Side-chain substitutions in a minibinder against Immunity protein 10

The site on bacterial Immunity protein 10 poses a mixed chemical problem. Its strands present small, nonpolar and aromatic side chains, while the surrounding loops and helix carry tyrosines and charged groups. A binder must cover the nonpolar surface while finding partners for any polar groups it takes out of water.

Target sequence: MEEIAFKAKVITATKSSKDNYYMVGLADDEYNYEKYILFQRPIKLDKDDDPEADSNGLYAECNGDVCYNGCRAATLTSQSFRFEFDDSIIVVDVTDVKIGKRFIAYSREIFKELLKLPDNSIL

Starting minibinder, 89 residues: GRRTILLRPPGYHPIAVIVDSDDDDEDRDVDFDVRFRPDDADEDFNGSFTIPYRDLDIEADDDGELEVTVSVRAYGYDGSFTIQLDDLN

All structures here are computed, and every binding outcome is predicted from a modelled interface rather than measured. Each mutant is made from, and compared with, the best design so far, called the parent.

Q: What does changing binder Thr82 to Ser, in strand 7, do?

A: It is predicted to be neutral, and the parent stays. Thr82 rests against target Ser16, whereas serine, a methyl group smaller, only grazes that region. The methyl appears to contribute little.

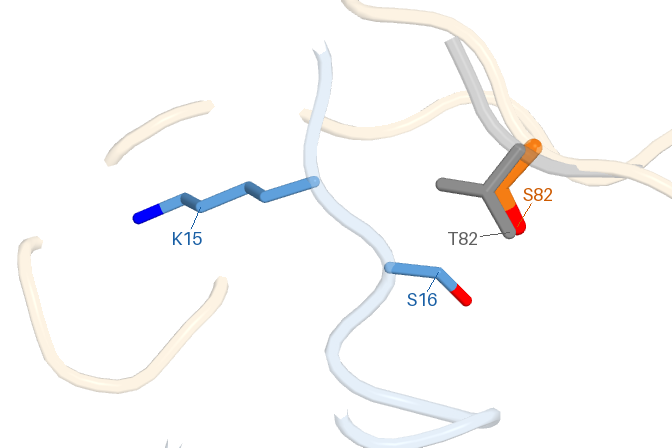
Thr82 to Ser near target Lys15 and Ser16, with the old side chain in gray, the new one in orange and target residues in blue. The close-ups each come from a single predicted structure, whose polar contacts are dashed; the description keeps to bonds found in a majority of the models.

Q: How does the binder fare with Thr4 to Met in strand 1 and Arg35 to Leu in strand 3?

A: Predicted affinity is about the same, so neither is kept. Met4 lies against target Val10 and Glu30, as threonine does. Leu35 still meets target Tyr31 but gives up arginine's hydrogen bond to that residue's backbone and its contact with target Tyr33. New packing elsewhere, including binder Leu7 against target Thr14, may compensate.

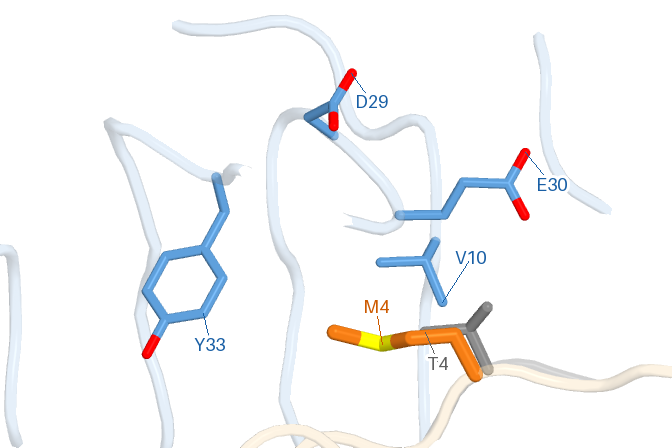
Thr4 to Met, with target Val10, Asp29, Glu30 and Tyr33.

Q: What follows from changing binder Gln84 to Asp in strand 7?

A: Predicted affinity decreases, and Gln84 stays. In the parent, it hydrogen-bonds to target Thr14 and the backbone of target Lys15, and lies against target Arg102. The mutant cannot be placed reliably, so its contacts are unknown. Aspartate is shorter and has no side-chain hydrogen-bond donor, which may prevent it from making the same bonds.

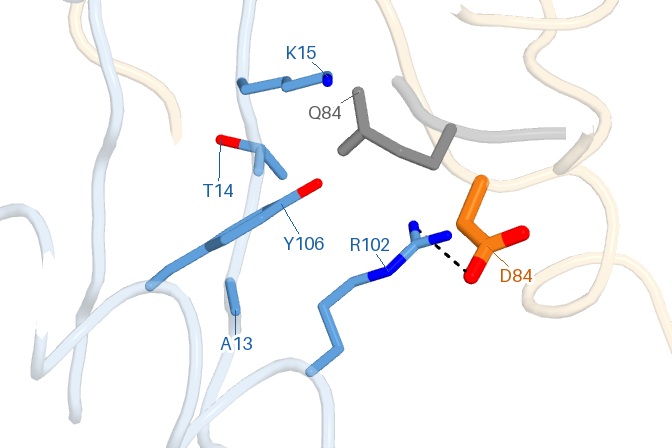
Gln84 to Asp, with target Thr14, Lys15, Arg102 and Tyr106.

Q: Does changing binder Ile5 to Leu, in strand 1, matter?

A: Predicted affinity increases greatly, and this mutant becomes the parent. Both isomers sit against target Thr12, so the local contact does not explain the gain. Farther along, binder Arg8 gains a hydrogen bond to target Gln40 and contact with target Tyr59, while binder Pro10 meets target Tyr21. Moving the side-chain branch away from the backbone may let the strand and following loop settle more closely.

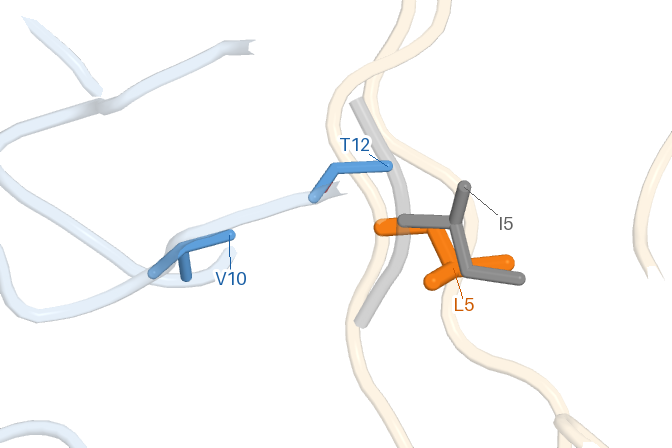
Ile5 to Leu, with target Val10 and Thr12.

Q: What is the effect of Pro14 to Asp in a binder loop?

A: It is predicted to be strongly deleterious and is dropped. Proline nestles against target Tyr36, Leu38 and Glu61, with a backbone hydrogen bond to target Tyr33. Aspartate loses these contacts and brings a negative charge close to Glu61. Lost packing and repulsion probably both contribute.

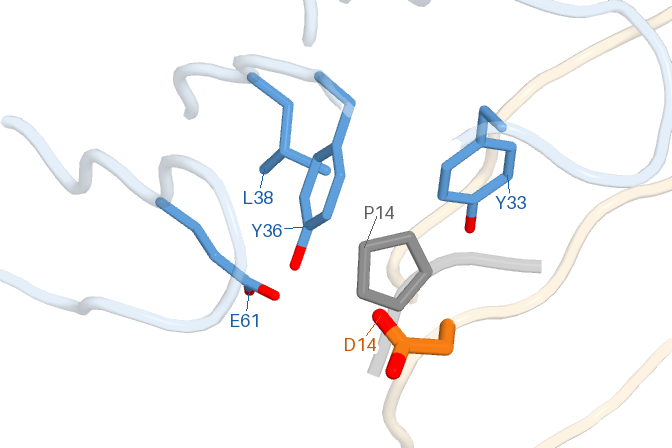
Pro14 to Asp, with target Tyr33, Tyr36, Leu38 and Glu61.

Q: What happens when the binder combines Val34 to Ala in strand 3 with Gln84 to Pro?

A: The pair is predicted to weaken binding greatly, and the parent stays. Position 34 has little target contact in either form. Pro84 still touches target Thr14 and Arg102 but lacks the hydrogen bond to the target Lys15 backbone. Proline can also distort a strand, though the two substitutions cannot be judged separately.

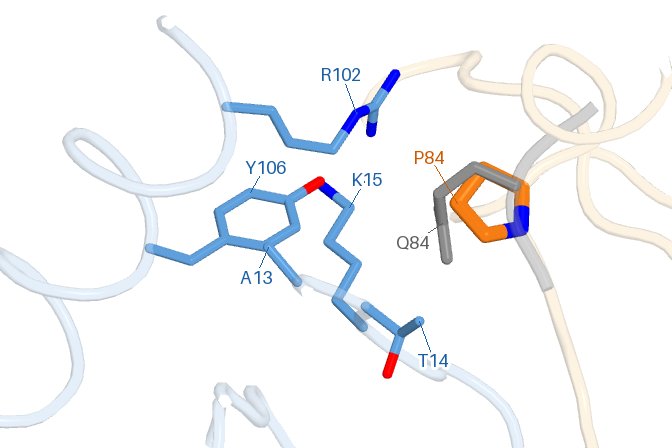
Gln84 to Pro, with target Thr14, Lys15, Arg102 and Tyr106.

Q: How does Leu6 to Val, in binder strand 1, compare with the parent?

A: Predicted affinity decreases, so leucine is retained. Valine keeps the backbone hydrogen bond to target Thr12 and the contact with target Tyr33, but no longer reaches target Gly25. Glycine leaves room on the target surface that the longer leucine seems to fill better.

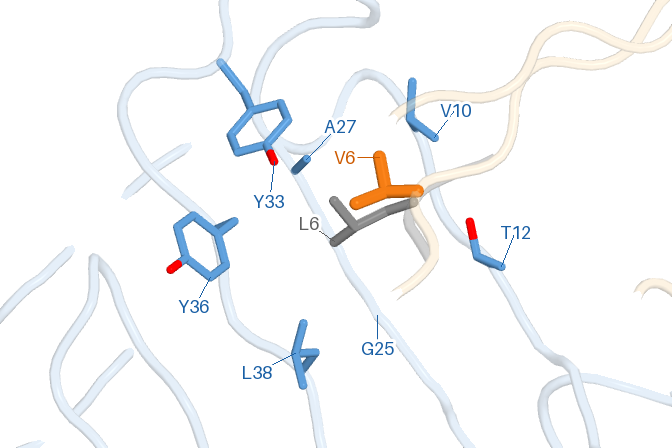
Leu6 to Val, with target Thr12, Gly25, Ala27 and Tyr33.

Q: And what about binder Leu6 to Ala?

A: Predicted affinity decreases sharply, and the parent is unchanged. The backbone bond to target Thr12 survives, but packing against target Gly25 and Tyr33 is gone. Binder Arg8 also loses target Gln40 and Tyr59. The trend from leucine through valine to alanine suggests that this backbone bond needs nonpolar packing beside it.

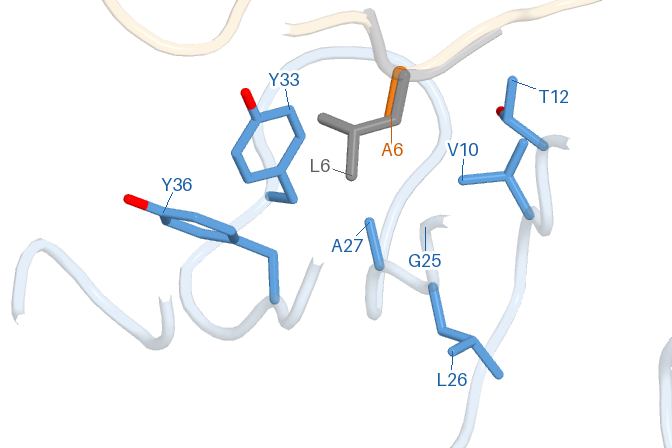
Leu6 to Ala, with target Thr12, Gly25, Ala27 and Tyr33.

Q: What comes of pairing binder Arg2 to Ala in strand 1 with Asp61 to Leu in strand 5?

A: The combination is predicted to be highly deleterious and is set aside. In the parent, Arg2 forms a salt bridge with target Glu30, and Asp61 with target Lys15. The mutant has no dependable modelled arrangement. Neither replacement can form a salt bridge, a plausible cause, but each one's share is unknown.

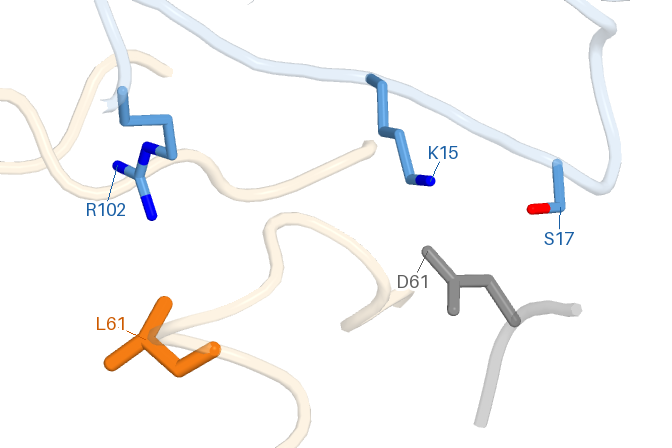
Asp61 to Leu, overlaid on the parent's pose, with target Lys15, Ser17 and Arg102.

Q: What does Gly47 to Val do in binder strand 4?

A: It is predicted to be beneficial and is carried into the new parent. Neither residue makes lasting contact with the target, although binder Leu6 gains contact with target Tyr36. Valine suits strands better than flexible glycine does, so it may act indirectly by steadying the binder's sheet.

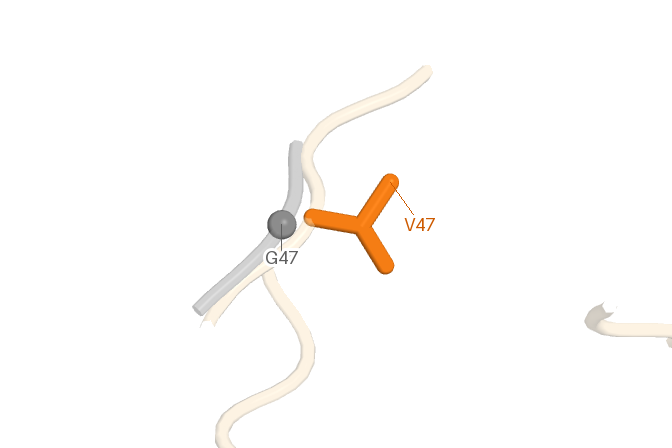
Gly47 to Val, with no target residue near enough to be drawn.

Q: Does Glu65 to Asp, in binder strand 6, make a difference?

A: Predicted affinity hardly moves, and Glu65 stays. The shorter acid keeps the salt bridge with target Lys15. Binder Asp63 also pairs with that lysine, while binder Asp61 and Glu67 lose packing against it. These acids seem able to share the lysine in different ways.

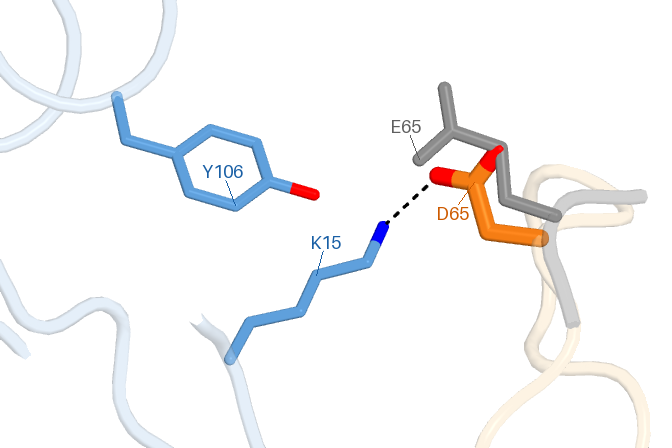
Glu65 to Asp, with target Lys15 and Tyr106.

Q: How does the binder respond to Asp61 to Tyr?

A: This substitution is predicted to weaken binding and is not kept. Tyrosine trades the salt bridge with target Lys15 for contact with target Ser17 and Lys18. Binder Glu65 also loses its bridge to Lys15. Binder Asp63 gains one, but apparently that does not make up the loss.

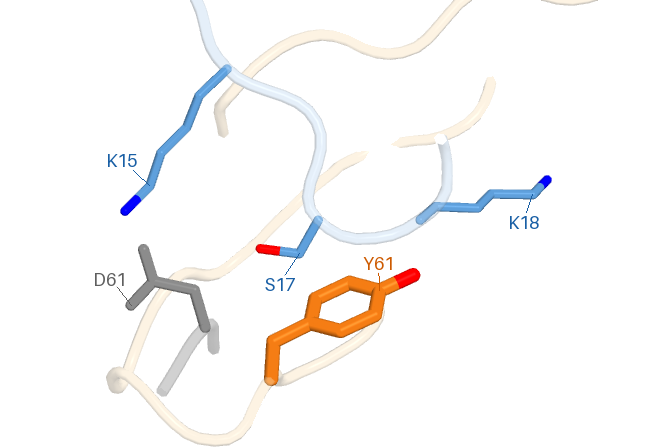
Asp61 to Tyr, with target Lys15, Ser17 and Lys18.

Q: What is the outcome of binder Gln84 to Tyr?

A: A large decrease in affinity is predicted, so the parent stands. Tyrosine still lies against target Thr14 and Arg102 and adds a hydrogen bond to target Tyr106, but loses glutamine's bonds to Thr14 and the target Lys15 backbone. Nearby salt bridges also rearrange. The result suggests that packing here cannot replace the amide's hydrogen bonding.

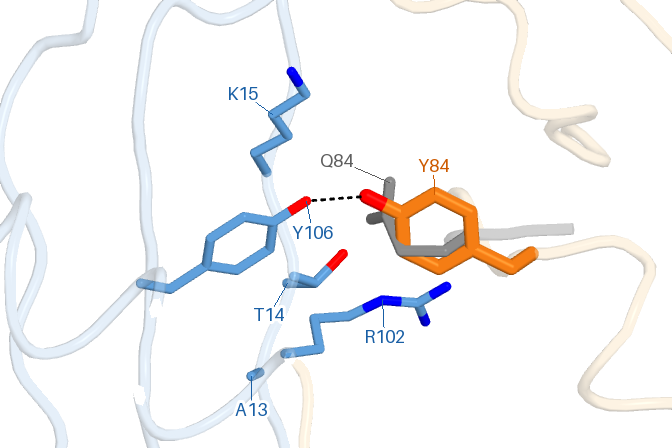
Gln84 to Tyr, with target Thr14, Lys15, Arg102 and Tyr106.

Q: What happens with binder Thr4 to Ala together with Asp44 to Tyr in a loop?

A: Predicted affinity increases, and both enter the parent. Ala4 keeps contact with target Glu30 but loses target Val10, while binder position 44 goes from brushing target Asn32 to brushing target Tyr33. Binder Leu6 exchanges target Tyr36 for Ala27. Binder Arg8 gains a salt bridge with target Glu61 and a hydrogen bond to target Tyr59, giving up packing on that ring and a bond to target Gln40. The benefit may lie in these shifts, and neither substitution can be credited alone.

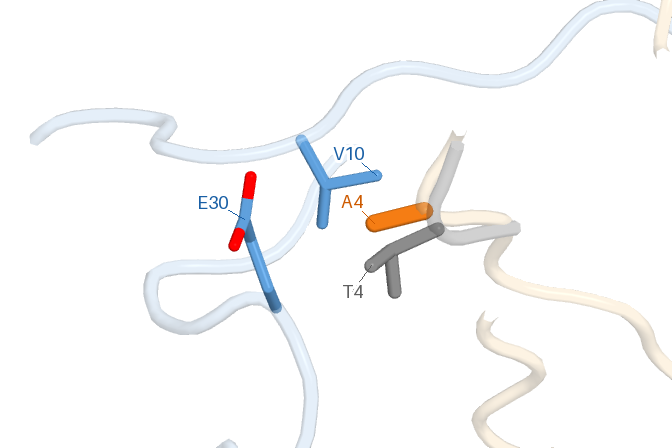
Thr4 to Ala, with target Val10 and Glu30.

Q: How do Asn46 to Phe in strand 4 and Ile83 to Glu in strand 7 affect the binder?

A: Together they are predicted to weaken binding severely, and neither is kept. In the parent, Asn46 hydrogen-bonds to target Tyr31, and Ile83 only skims target Thr14. The mutant's placement is uncertain. Phenylalanine cannot make that hydrogen bond, and glutamate might unsettle its strand, but either explanation is conjecture.

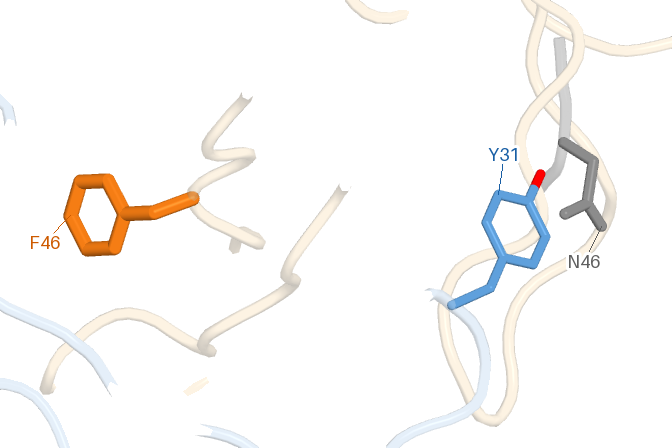
Asn46 to Phe, overlaid on the parent's pose, with target Tyr31.

Q: What about Val34 to Asn with Arg35 to Ser, neighbours in binder strand 3?

A: Predicted affinity decreases steeply, leaving the parent in place. Val34 makes only glancing contact with target Tyr31, whereas Arg35 lies along target Tyr31 and Asn32 and hydrogen-bonds to the latter. No trustworthy pose emerges for the mutant. Serine may be too short to cover this target loop, or asparagine may disturb the binder's strand.

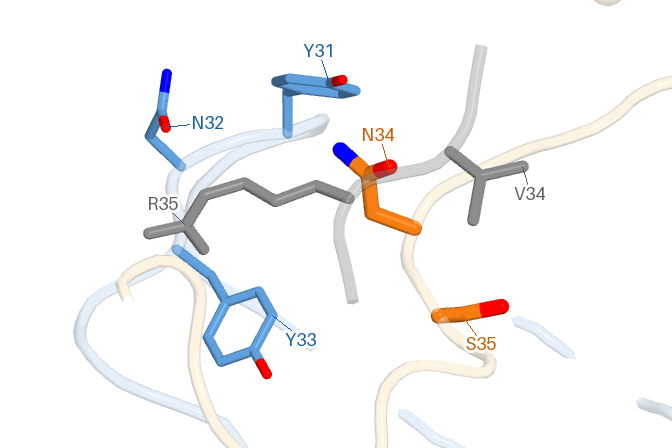
Val34 to Asn and Arg35 to Ser, overlaid on the parent's pose, with target Tyr31, Asn32 and Tyr33.

Q: What results from binder Glu65 to Gly?

A: The change is predicted to be neutral and is not carried forward. In this parent, Glu65 hydrogen-bonds to target Tyr106, while glycine has no persistent target contact. That bond therefore appears dispensable.

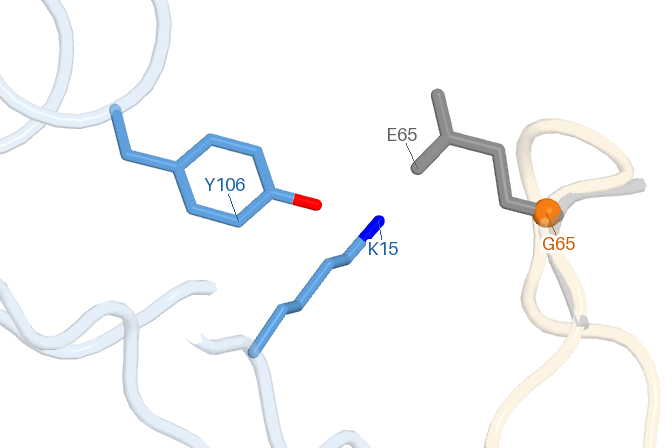
Glu65 to Gly, with target Lys15 and Tyr106.

Q: How does Leu7 to Glu fare in binder strand 1?

A: It is predicted to be strongly deleterious, so Leu7 stays. Leucine presses against target Thr14, whereas glutamate only grazes target Thr14, Tyr21 and Met23. Contacts elsewhere also go, including binder Leu6 with target Ala27. A charge is probably costly in this partly nonpolar setting.

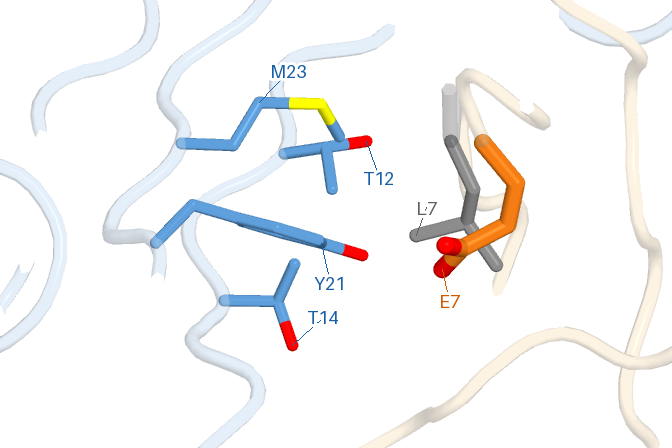
Leu7 to Glu, with target Thr12, Thr14, Tyr21 and Met23.

Q: What is the effect of binder Leu6 to Trp?

A: Binding is predicted to weaken greatly, and the parent is retained. Tryptophan keeps leucine's contacts and adds target Val10 and Tyr36. However, binder Leu5 loses target Thr12, binder Arg8 loses its bond to target Tyr59, and binder Pro14 loses target Glu61. The bulky ring may fit only by displacing the surrounding interface.

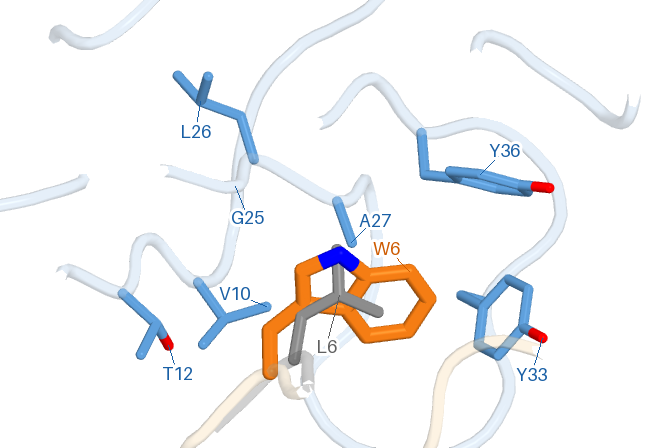
Leu6 to Trp, with target Val10, Thr12, Gly25, Ala27, Tyr33 and Tyr36.

The best design of the series carries Thr4 to Ala, Ile5 to Leu, Asp44 to Tyr and Gly47 to Val. Its predicted affinity is far higher than that of the start, and its interface is modelled with confidence.

Final sequence: GRRALLLRPPGYHPIAVIVDSDDDDEDRDVDFDVRFRPDDADEYFNVSFTIPYRDLDIEADDDGELEVTVSVRAYGYDGSFTIQLDDLN

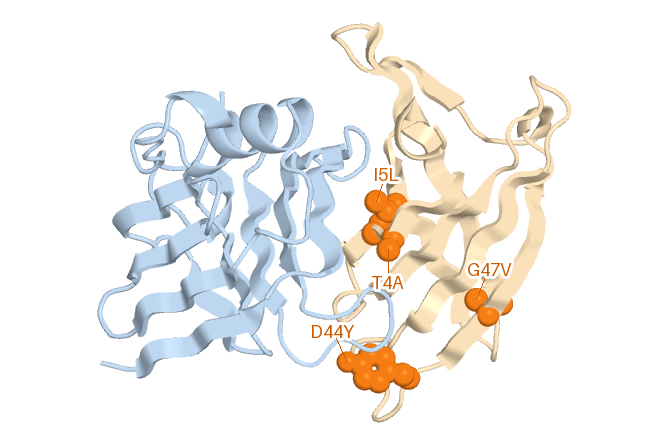
The whole final complex, with the target in pale blue, the binder in pale orange and side chains that differ from the start as orange spheres.

Against this target, the predictions favor a binder whose first strand hydrogen-bonds through its backbone to target Thr12 and carries leucines at positions 5, 6 and 7. Size appears critical at binder position 6, where valine, alanine and tryptophan all fall short of leucine. In the following loop, binder Arg8 pairs with target Glu61, and binder Pro14 covers target Tyr36 and Leu38. Away from direct contact, valine is favored over glycine at binder position 47.

Among the polar contacts, the predictions favor glutamine at binder position 84, reaching the target Lys15 backbone, and aspartate at 61, pairing with that lysine's charge. Binder Arg2, Arg35 and Asn46 engage the target loop from Glu30 to Asn32, although their importance is tested only in paired substitutions. Binder position 65 is tolerant, and 82 accepts serine. The changes to avoid are acids at binder positions 7 and 14, a smaller or much larger side chain at 6, and replacements that give up the charge at 61 or the amide at 84.